A tyrosine lying on a strand, with an arginine for company, marks one end of this site on the bacterial transcriptional regulator MraZ. From there the surface runs across methionine-bearing, largely nonpolar ground to a polar loop. The binder is a 64-residue miniprotein made of two helices joined by a loop. All structures and effects described here are computed predictions about the interface, not measurements.

Target: MFRGSNEINMDTKGRMAIPARYRDALMSEFDGSLVATISITDTCLFIYPRPEWEEMEVKIARMSTFNKDTRRLQHLLIGNARDLDLDGSGRVLIPQELREYAKLDKKVTLVGQSHRLELWDTESWNSNRKAWLNEVASGLDIPEEIQSLSL

Starting binder: MSETERELEEQRELFEEVEELLEEEMNSSSNFDMIRIYMYLLKQTRKRIKELEEELEEERRRRR

Structure prediction before any mutation:
């Protein structure tokens, strides 16, 4: 189960260290095998343990191929899927095409979301988080000083 | 049958197919990313259906 977030520096080749709290489980349960693909709703990457992705891939692939909307989703989700493998130093390489899609630069934020991870540009993550908190506060009358907490 | 009518039928068939897939997912182990994918498709398909229904109504008004 993935939770919380980590700010990570990505090097110029696209390598980033996976947080230590995840490394042992990823190696022991998944042999360091992950799959990254794009989010269709946000400018970020989704990163799954390989078995989780393979279950989804079967479901995505079984959708009707006669319809252009389902074919487009198949191309976007499966066609952008890339294998990631933890190396001996606990790092993964994010391919350039995926870095370009998610507009990743040096500072990235890895977000745990239960059965998968999300990879965001850190400034984009902070901006979206602030916007979401403002939407919640507007509907719930939360004081603005609480809105500024980056927890 | 016009191109508008043909596309409308195709979109309605897709909507029904995705509804079944969504129901299946909700009645099984429930992968939330799959649920979001199906719901995105339903939203896009409903939007397109509405556009096509309006186009078809306008076409019928012109023919009268």

Each variant is compared with the reference, the best design so far, which is initially the starting binder.

## Variant 1

Binder Glu17 goes to Thr and Met34 to Leu. Glu17 only grazes target Ser64, while Met34, on the second helix, lies against target Met56, Lys59 and Ile60.

Predicted binding is greatly weakened, and the reference stands. No reliable complex emerges. Branched leucine may fit where flexible methionine did only with difficulty, but threonine, a poor helix former, could also be responsible.

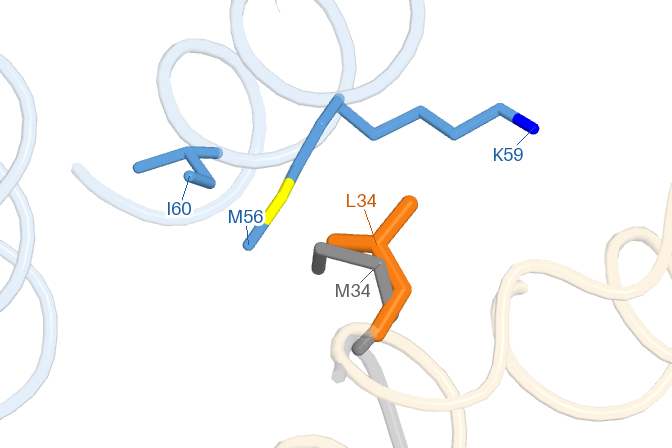
Met34 to Leu beside target Met56, Lys59 and Ile60, with the old side chain gray, the new one orange and target residues blue. Dashes in these pictures mark polar contacts in a single prediction; the discussion ignores those that don't recur across predictions.

## Variant 2

The binder replacements are Glu7 to Tyr, Glu17 to Thr and Tyr38 to Val. The glutamates brush target Lys68 and Ser64 respectively, and Tyr38 rests on target Met63.

The set is predicted to be highly detrimental to binding and is dropped. The binder's placement is uncertain. Valine probably lacks the reach to cover Met63, although Thr17 is again a suspect.

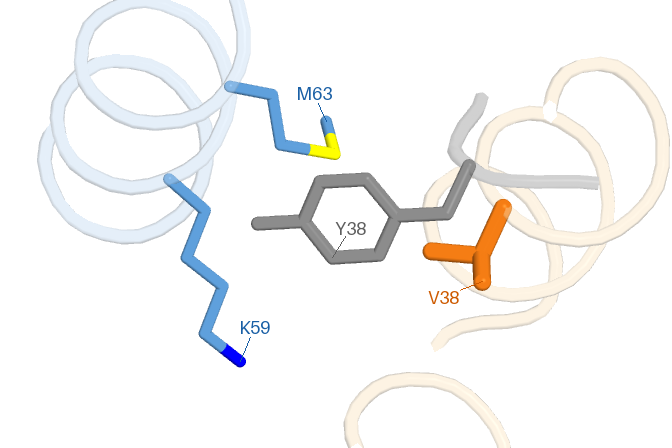
Tyr38 to Val, with target Lys59 and Met63.

## Variant 3

Binder Leu21 goes to Phe and Lys50 to Ile. Leu21, on the first helix, just reaches target Met63; Lys50 has no lasting target contact.

The modelled binder appears to bind more tightly and becomes the reference. Phe21 lies against target Arg62 and Met63, while Ile50 stays clear of the interface. The ring is the likelier contributor, since an aromatic face suits both methionine and the long arginine side chain.

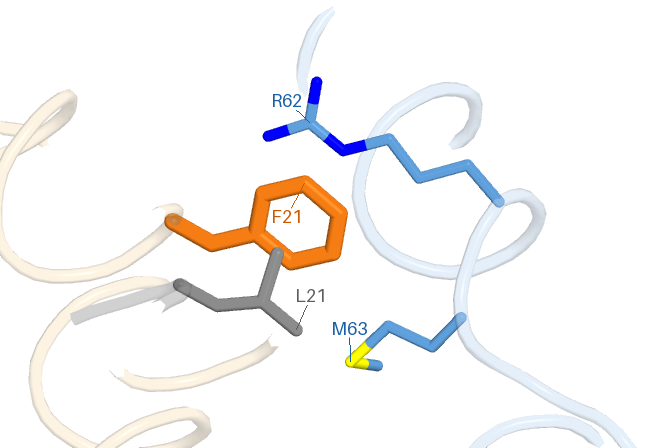
Leu21 to Phe, with target Arg62 and Met63.

## Variant 4

Here binder Glu24 goes to Gln and Asn31 to Ile. Glu24 forms a salt bridge with target Arg62, and Asn31, in the connecting loop, touches target Met56.

Predicted binding strength is far lower than for the reference, which is kept. There is no dependable pose to inspect. Glutamine gives up the charge that complements Arg62, and isoleucine may resist a loop conformation that asparagine adopts easily.

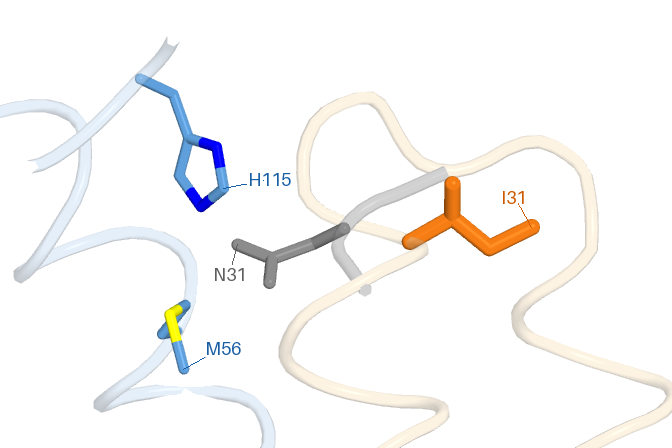
Asn31 to Ile, with target Met56 and His115.

## Variant 5

Binder Glu25 goes to Tyr, Asn31 to Gln and Leu41 to Thr. Glu25 pairs with target Lys59, Asn31 meets Met56, and Leu41 sits among target Met63, Asp69, Thr70 and Leu73.

The predicted effect is much weaker binding, so none is retained. The complex cannot be modelled with confidence. A lost salt bridge, an altered loop and a polar, β-branched residue in the second helix are all plausible causes.

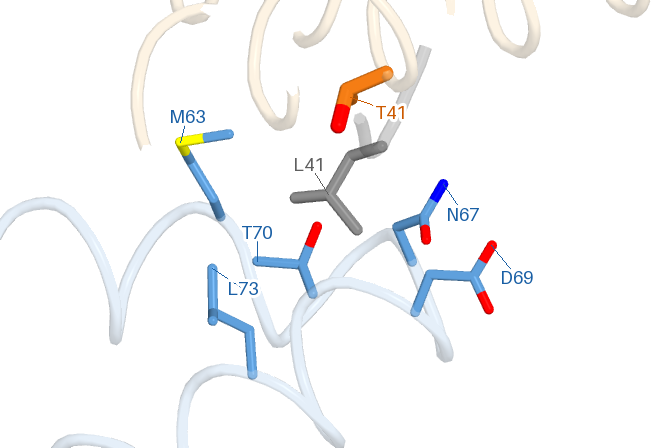
Leu41 to Thr, with target Met63, Asn67, Asp69, Thr70 and Leu73.

## Variant 6

Binder Glu17 and Asp33 both go to Ser. Glu17 skims target Ser64. Asp33 hydrogen-bonds to target Tyr48, forms a salt bridge with Arg116, and nestles against both and Met56.

Computed binding is weakened, and the reference is unchanged. Ser17 loses touch with the target. Ser33 keeps Met56 but hydrogen-bonds to target Glu52 instead, and the pose shifts, separating binder Ile37 from target Leu77 and binder Tyr40 from target Leu73. The carboxylate probably helps hold the second helix in register.

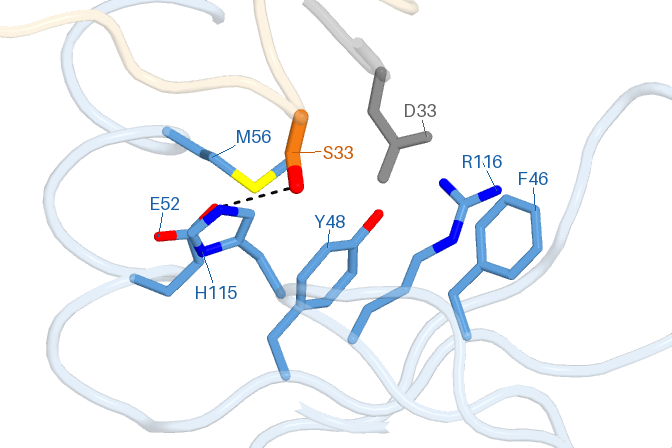
Asp33 to Ser, with target Tyr48, Glu52, Met56 and Arg116.

## Variant 7

Binder Leu14 goes to His and Asp33 to Thr. Leu14 leans on Asn67 in the target's loop, and Asp33 engages target Tyr48, Met56 and Arg116.

For binding, the pair is predicted to be strongly detrimental, and it is set aside. His14 keeps Asn67 and adds a hydrogen bond to target Thr70. Thr33 still touches Tyr48 and Met56 and hydrogen-bonds to Arg116, but the salt bridge and the hydrogen bond to Tyr48 are gone. Neutral hydrogen bonds seem a poor substitute for the charge, though histidine may carry its own cost.

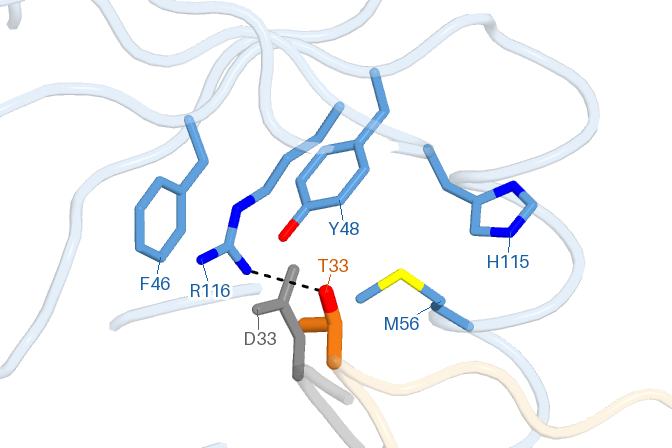
Asp33 to Thr, with target Tyr48, Met56 and Arg116.

## Variant 8

Binder Gln11 goes to Tyr and Glu17 to Gln. Both have only glancing contacts, with target Asn67 and Ser64 respectively.

In the prediction the binder holds the target more tightly, making this the new reference. Tyr11 lies along target Asn67 and Asp69 and hydrogen-bonds to Asp69, and binder Glu10 gains a hydrogen bond to Asn67. Gln17 remains marginal. Tyrosine likely matters more, offering this polar loop both a flat surface and a hydroxyl.

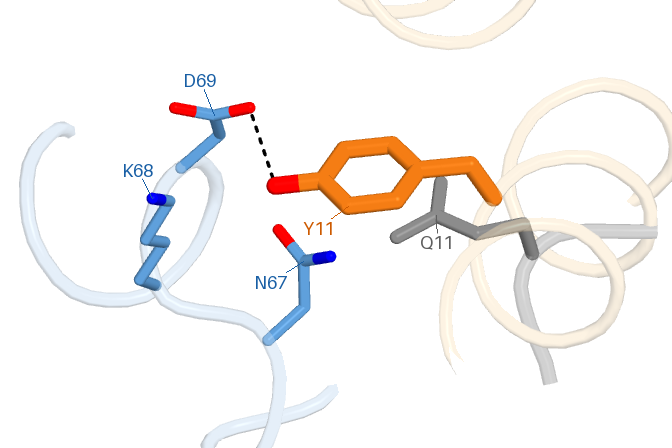
Gln11 to Tyr, with target Asn67, Lys68 and Asp69.

## Variant 9

The binder replacements are Phe21 to Gln and Ile37 to Val. Phe21 covers target Arg62 and Met63; Ile37 reaches target Ile60, Leu73 and Leu77.

Modelled binding strength seems lower than for the reference, which stays. Gln21 makes no persistent contact, and Val37 keeps only Leu73. Both remove nonpolar packing, and even the single carbon lost at position 37 appears to leave Ile60 and Leu77 out of reach.

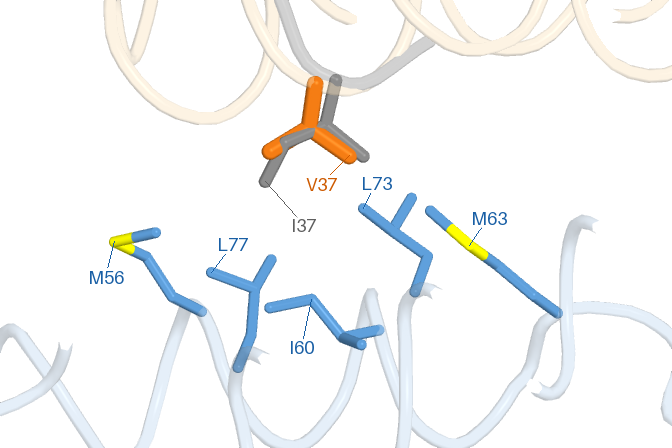
Ile37 to Val, with target Ile60, Leu73 and Leu77.

## Variant 10

Binder Asn31 goes to Gly and Lys43 to Asn. Asn31 rests against target Met56, while Lys43 has no regular partner on the target.

Binding is expected to get weaker, and neither is carried forward. Neither new residue holds a target contact. Glycine gives up Met56 and may loosen the loop, while asparagine at position 43 could destabilize the helix.

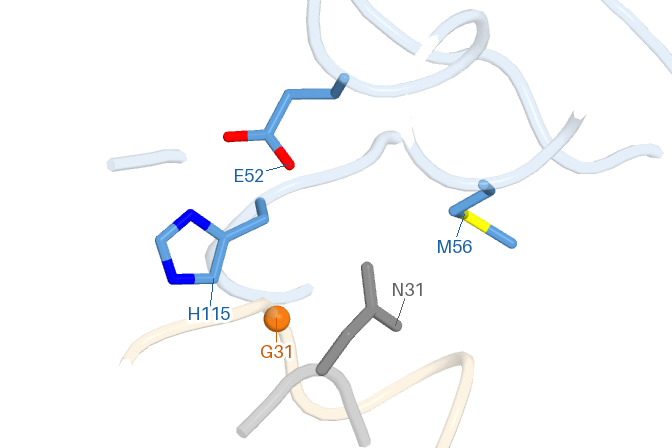
Asn31 to Gly, with target Glu52, Met56 and His115.

## Variant 11

Binder Leu14 goes to Tyr and Asp33 to Trp. Leu14 now touches target Asn67 and Thr70, and Asp33 retains its polar links to target Tyr48 and Arg116.

Predicted binding is severely weakened, leaving the reference in place. No trustworthy arrangement is found. Tryptophan cannot supply aspartate's charge, and either large ring may crowd the interface.

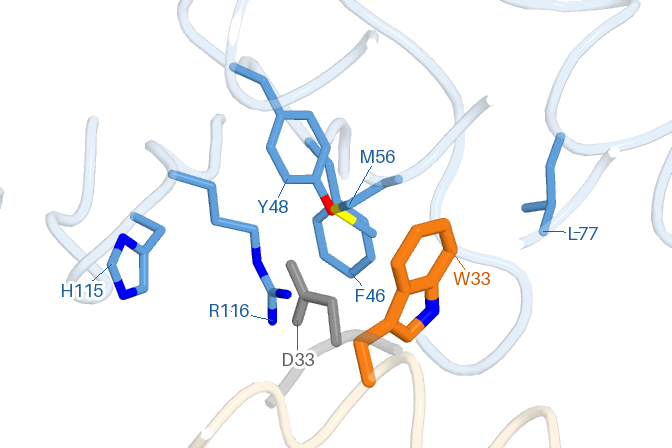
Asp33 to Trp, with target Phe46, Tyr48, Met56 and Arg116.

## Variant 12

Binder Phe21 goes to Glu and Leu41 to Phe. Phe21 lies over target Arg62 and Met63, and Leu41 over target Asp69 and Thr70.

The combination is computed to be very detrimental to binding and is not kept. Glu21 scarcely reaches its neighbours and forms no salt bridge with Arg62. Phe41 contacts target Met63, Thr70 and Leu73, but binder Tyr11 loses its packing against Asp69 and binder Leu14 leaves Thr70. The added bulk may push the first helix off the loop, compounding the loss of the ring at 21.

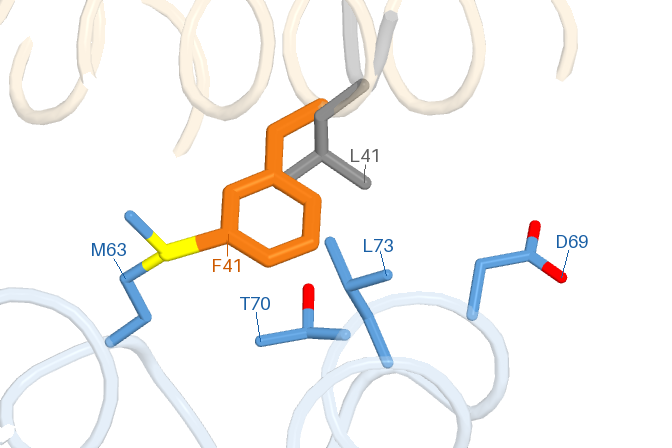
Leu41 to Phe, with target Met63, Asp69, Thr70 and Leu73.

## Variant 13

Binder Leu14 goes to Ser, Thr45 to Tyr and Glu53 to Lys. Leu14 contacts target Asn67 and Thr70; the other two have no stable target contacts.

This binder is predicted to bind more tightly and takes over as the reference. Ser14 touches target Phe66 and hydrogen-bonds to Asn67. Tyr45 lies against Asn67 and Asp69 and hydrogen-bonds to Thr70, and binder Gln44 now meets Asp69. Lys53 remains out of contact. Both helices engage the loop more closely, which may explain the gain, though no replacement is isolated.

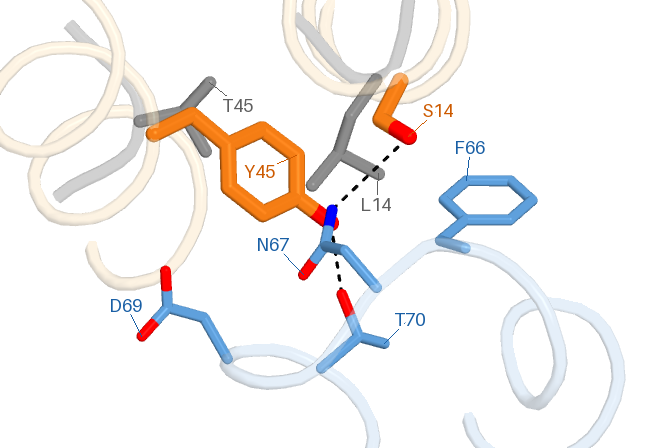
Leu14 to Ser and Thr45 to Tyr, with target Phe66, Asn67, Asp69 and Thr70.

## Variant 14

Binder Leu41 goes to Ala and Tyr45 to Ser. Leu41 contacts target Met63, Thr70 and Leu73, while Tyr45 engages target Asn67, Asp69 and Thr70.

Predicted binding strength is higher, and this becomes the reference. Ala41 only brushes leucine's former partners, and Ser45 hydrogen-bonds to Asn67. Binder Tyr11 gains hydrogen bonds to Asn67 and to the backbone of target Lys68 and Asp69. The smaller side chains apparently let the loop settle against Tyr11. Alanine also suits a helix better than the threonine tried earlier.

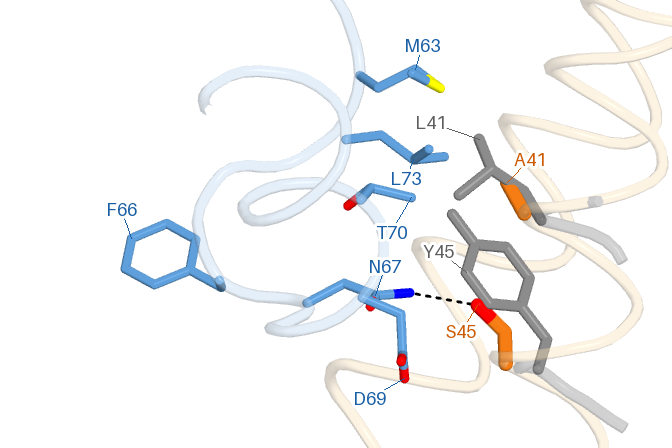
Leu41 to Ala and Tyr45 to Ser, with target Met63, Asn67, Asp69, Thr70 and Leu73.

## Variant 15

Binder Glu10 goes to Arg and Tyr11 to Phe. Glu10 lies against target Phe66, and Tyr11 hydrogen-bonds along the target loop from Asn67 to Asp69.

The computed effect is that binding gets far weaker, so the reference holds. Arg10 still touches Phe66, and Phe11 rests on Phe66 and Asn67, but the tyrosine's hydrogen bonds disappear. The missing hydroxyl is a natural explanation, although the charge reversal may contribute.

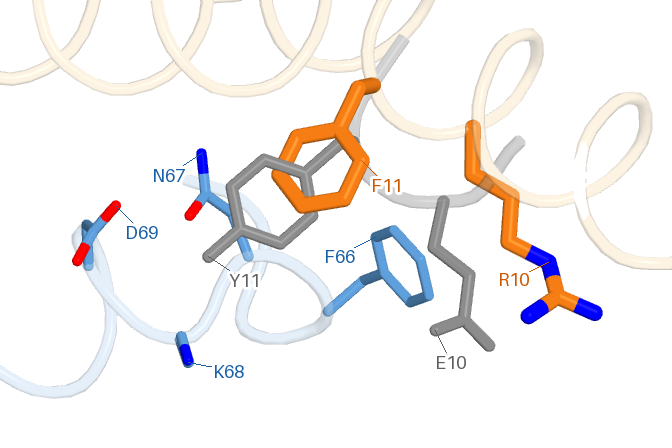
Tyr11 to Phe and Glu10 to Arg, with target Phe66, Asn67, Lys68 and Asp69.

## Variant 16

Binder Glu10 goes to Ser and Tyr38 to His. The old residues rest on target Phe66 and Met63 respectively.

Modelled binding is much weakened, and both are discarded. Ser10 leaves the target, and Phe66 instead meets binder Ser14, Gln17 and Val18, while Tyr11 loses its hydrogen bond to Asn67. His38 still contacts Met63. A rearrangement around the loop, or poorer cover from the smaller, more polar ring, could account for the loss.

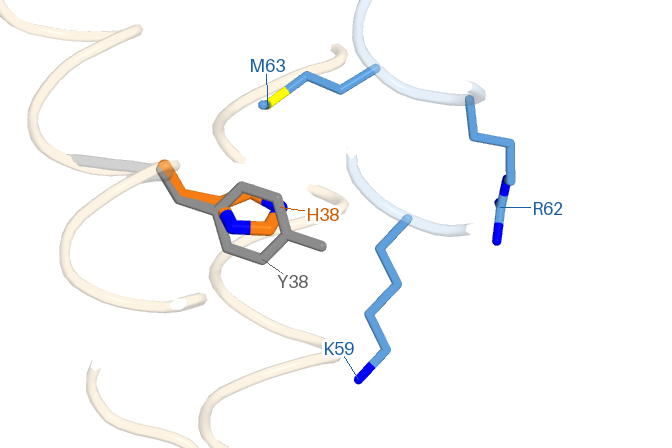
Tyr38 to His, with target Lys59, Arg62 and Met63.

## Variant 17

Binder Glu10 goes to Ile and Tyr38 to Lys. As before, the glutamate touches target Phe66 and the tyrosine target Met63.

The pair is predicted to be highly detrimental to binding, and the reference stands. No credible pose results. Lysine trades an aromatic face for a positive charge near target Lys59 and Arg62, which is probably unfavorable; isoleucine's share is unknown.

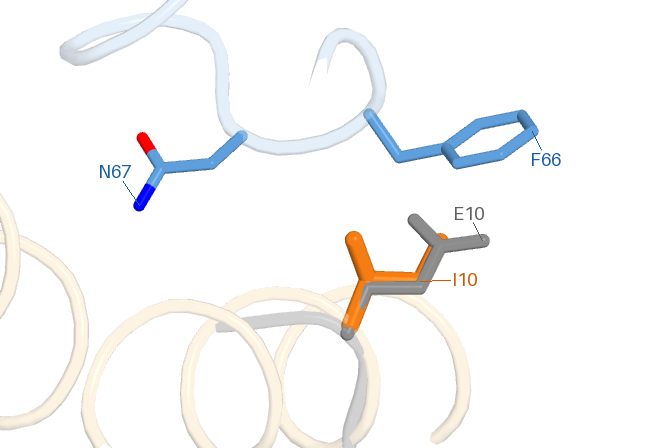
Glu10 to Ile, laid onto the reference's pose, with target Phe66 and Asn67.

## What the target favors

Variant 14 is the best overall, with a confidently modelled interface and predicted binding far better than at the start. It carries Gln11 to Tyr, Leu14 to Ser, Glu17 to Gln, Leu21 to Phe, Leu41 to Ala, Thr45 to Ser, Lys50 to Ile and Glu53 to Lys.

Final binder: MSETERELEEYRESFEQVEEFLEEEMNSSSNFDMIRIYMYALKQSRKRIIELKEELEEERRRRR

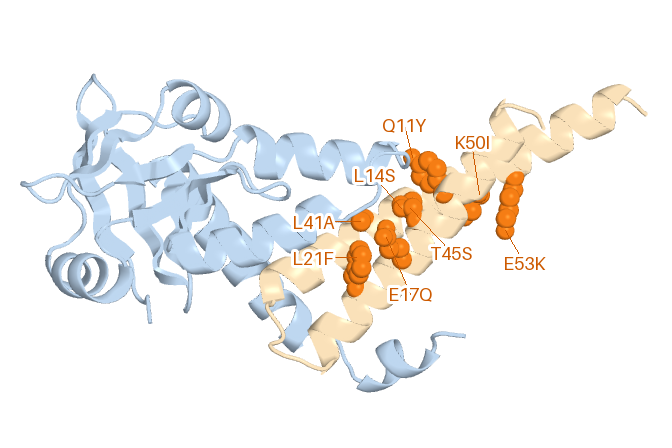
The final complex, with the target pale blue, the binder pale orange and side chains that differ from the start as orange spheres.

The predictions favor a nonpolar centre: binder Met34 and Ile37 against target Met56, Ile60 and Leu77, aromatic Phe21 and Tyr38 over target Met63, and Tyr40, never varied, on target Ile40 and Leu73. Around it they favor acids, with binder Asp33 at target Tyr48 and Arg116, Glu24 at Arg62 and Glu25 at Lys59. At the target's polar loop they favor tyrosine at binder position 11, small hydroxyl-bearing residues at 14 and 45, and alanine at 41. Binder Glu10 and Asn31 are best left alone, as every variant changing either fares worse.

Since replacements always come in groups, these individual preferences remain inferences. On that footing, the predictions argue against removing the acids, shrinking Ile37, giving up Phe21 or Tyr38, deleting the Tyr11 hydroxyl, or placing rings at binder positions 14 and 41.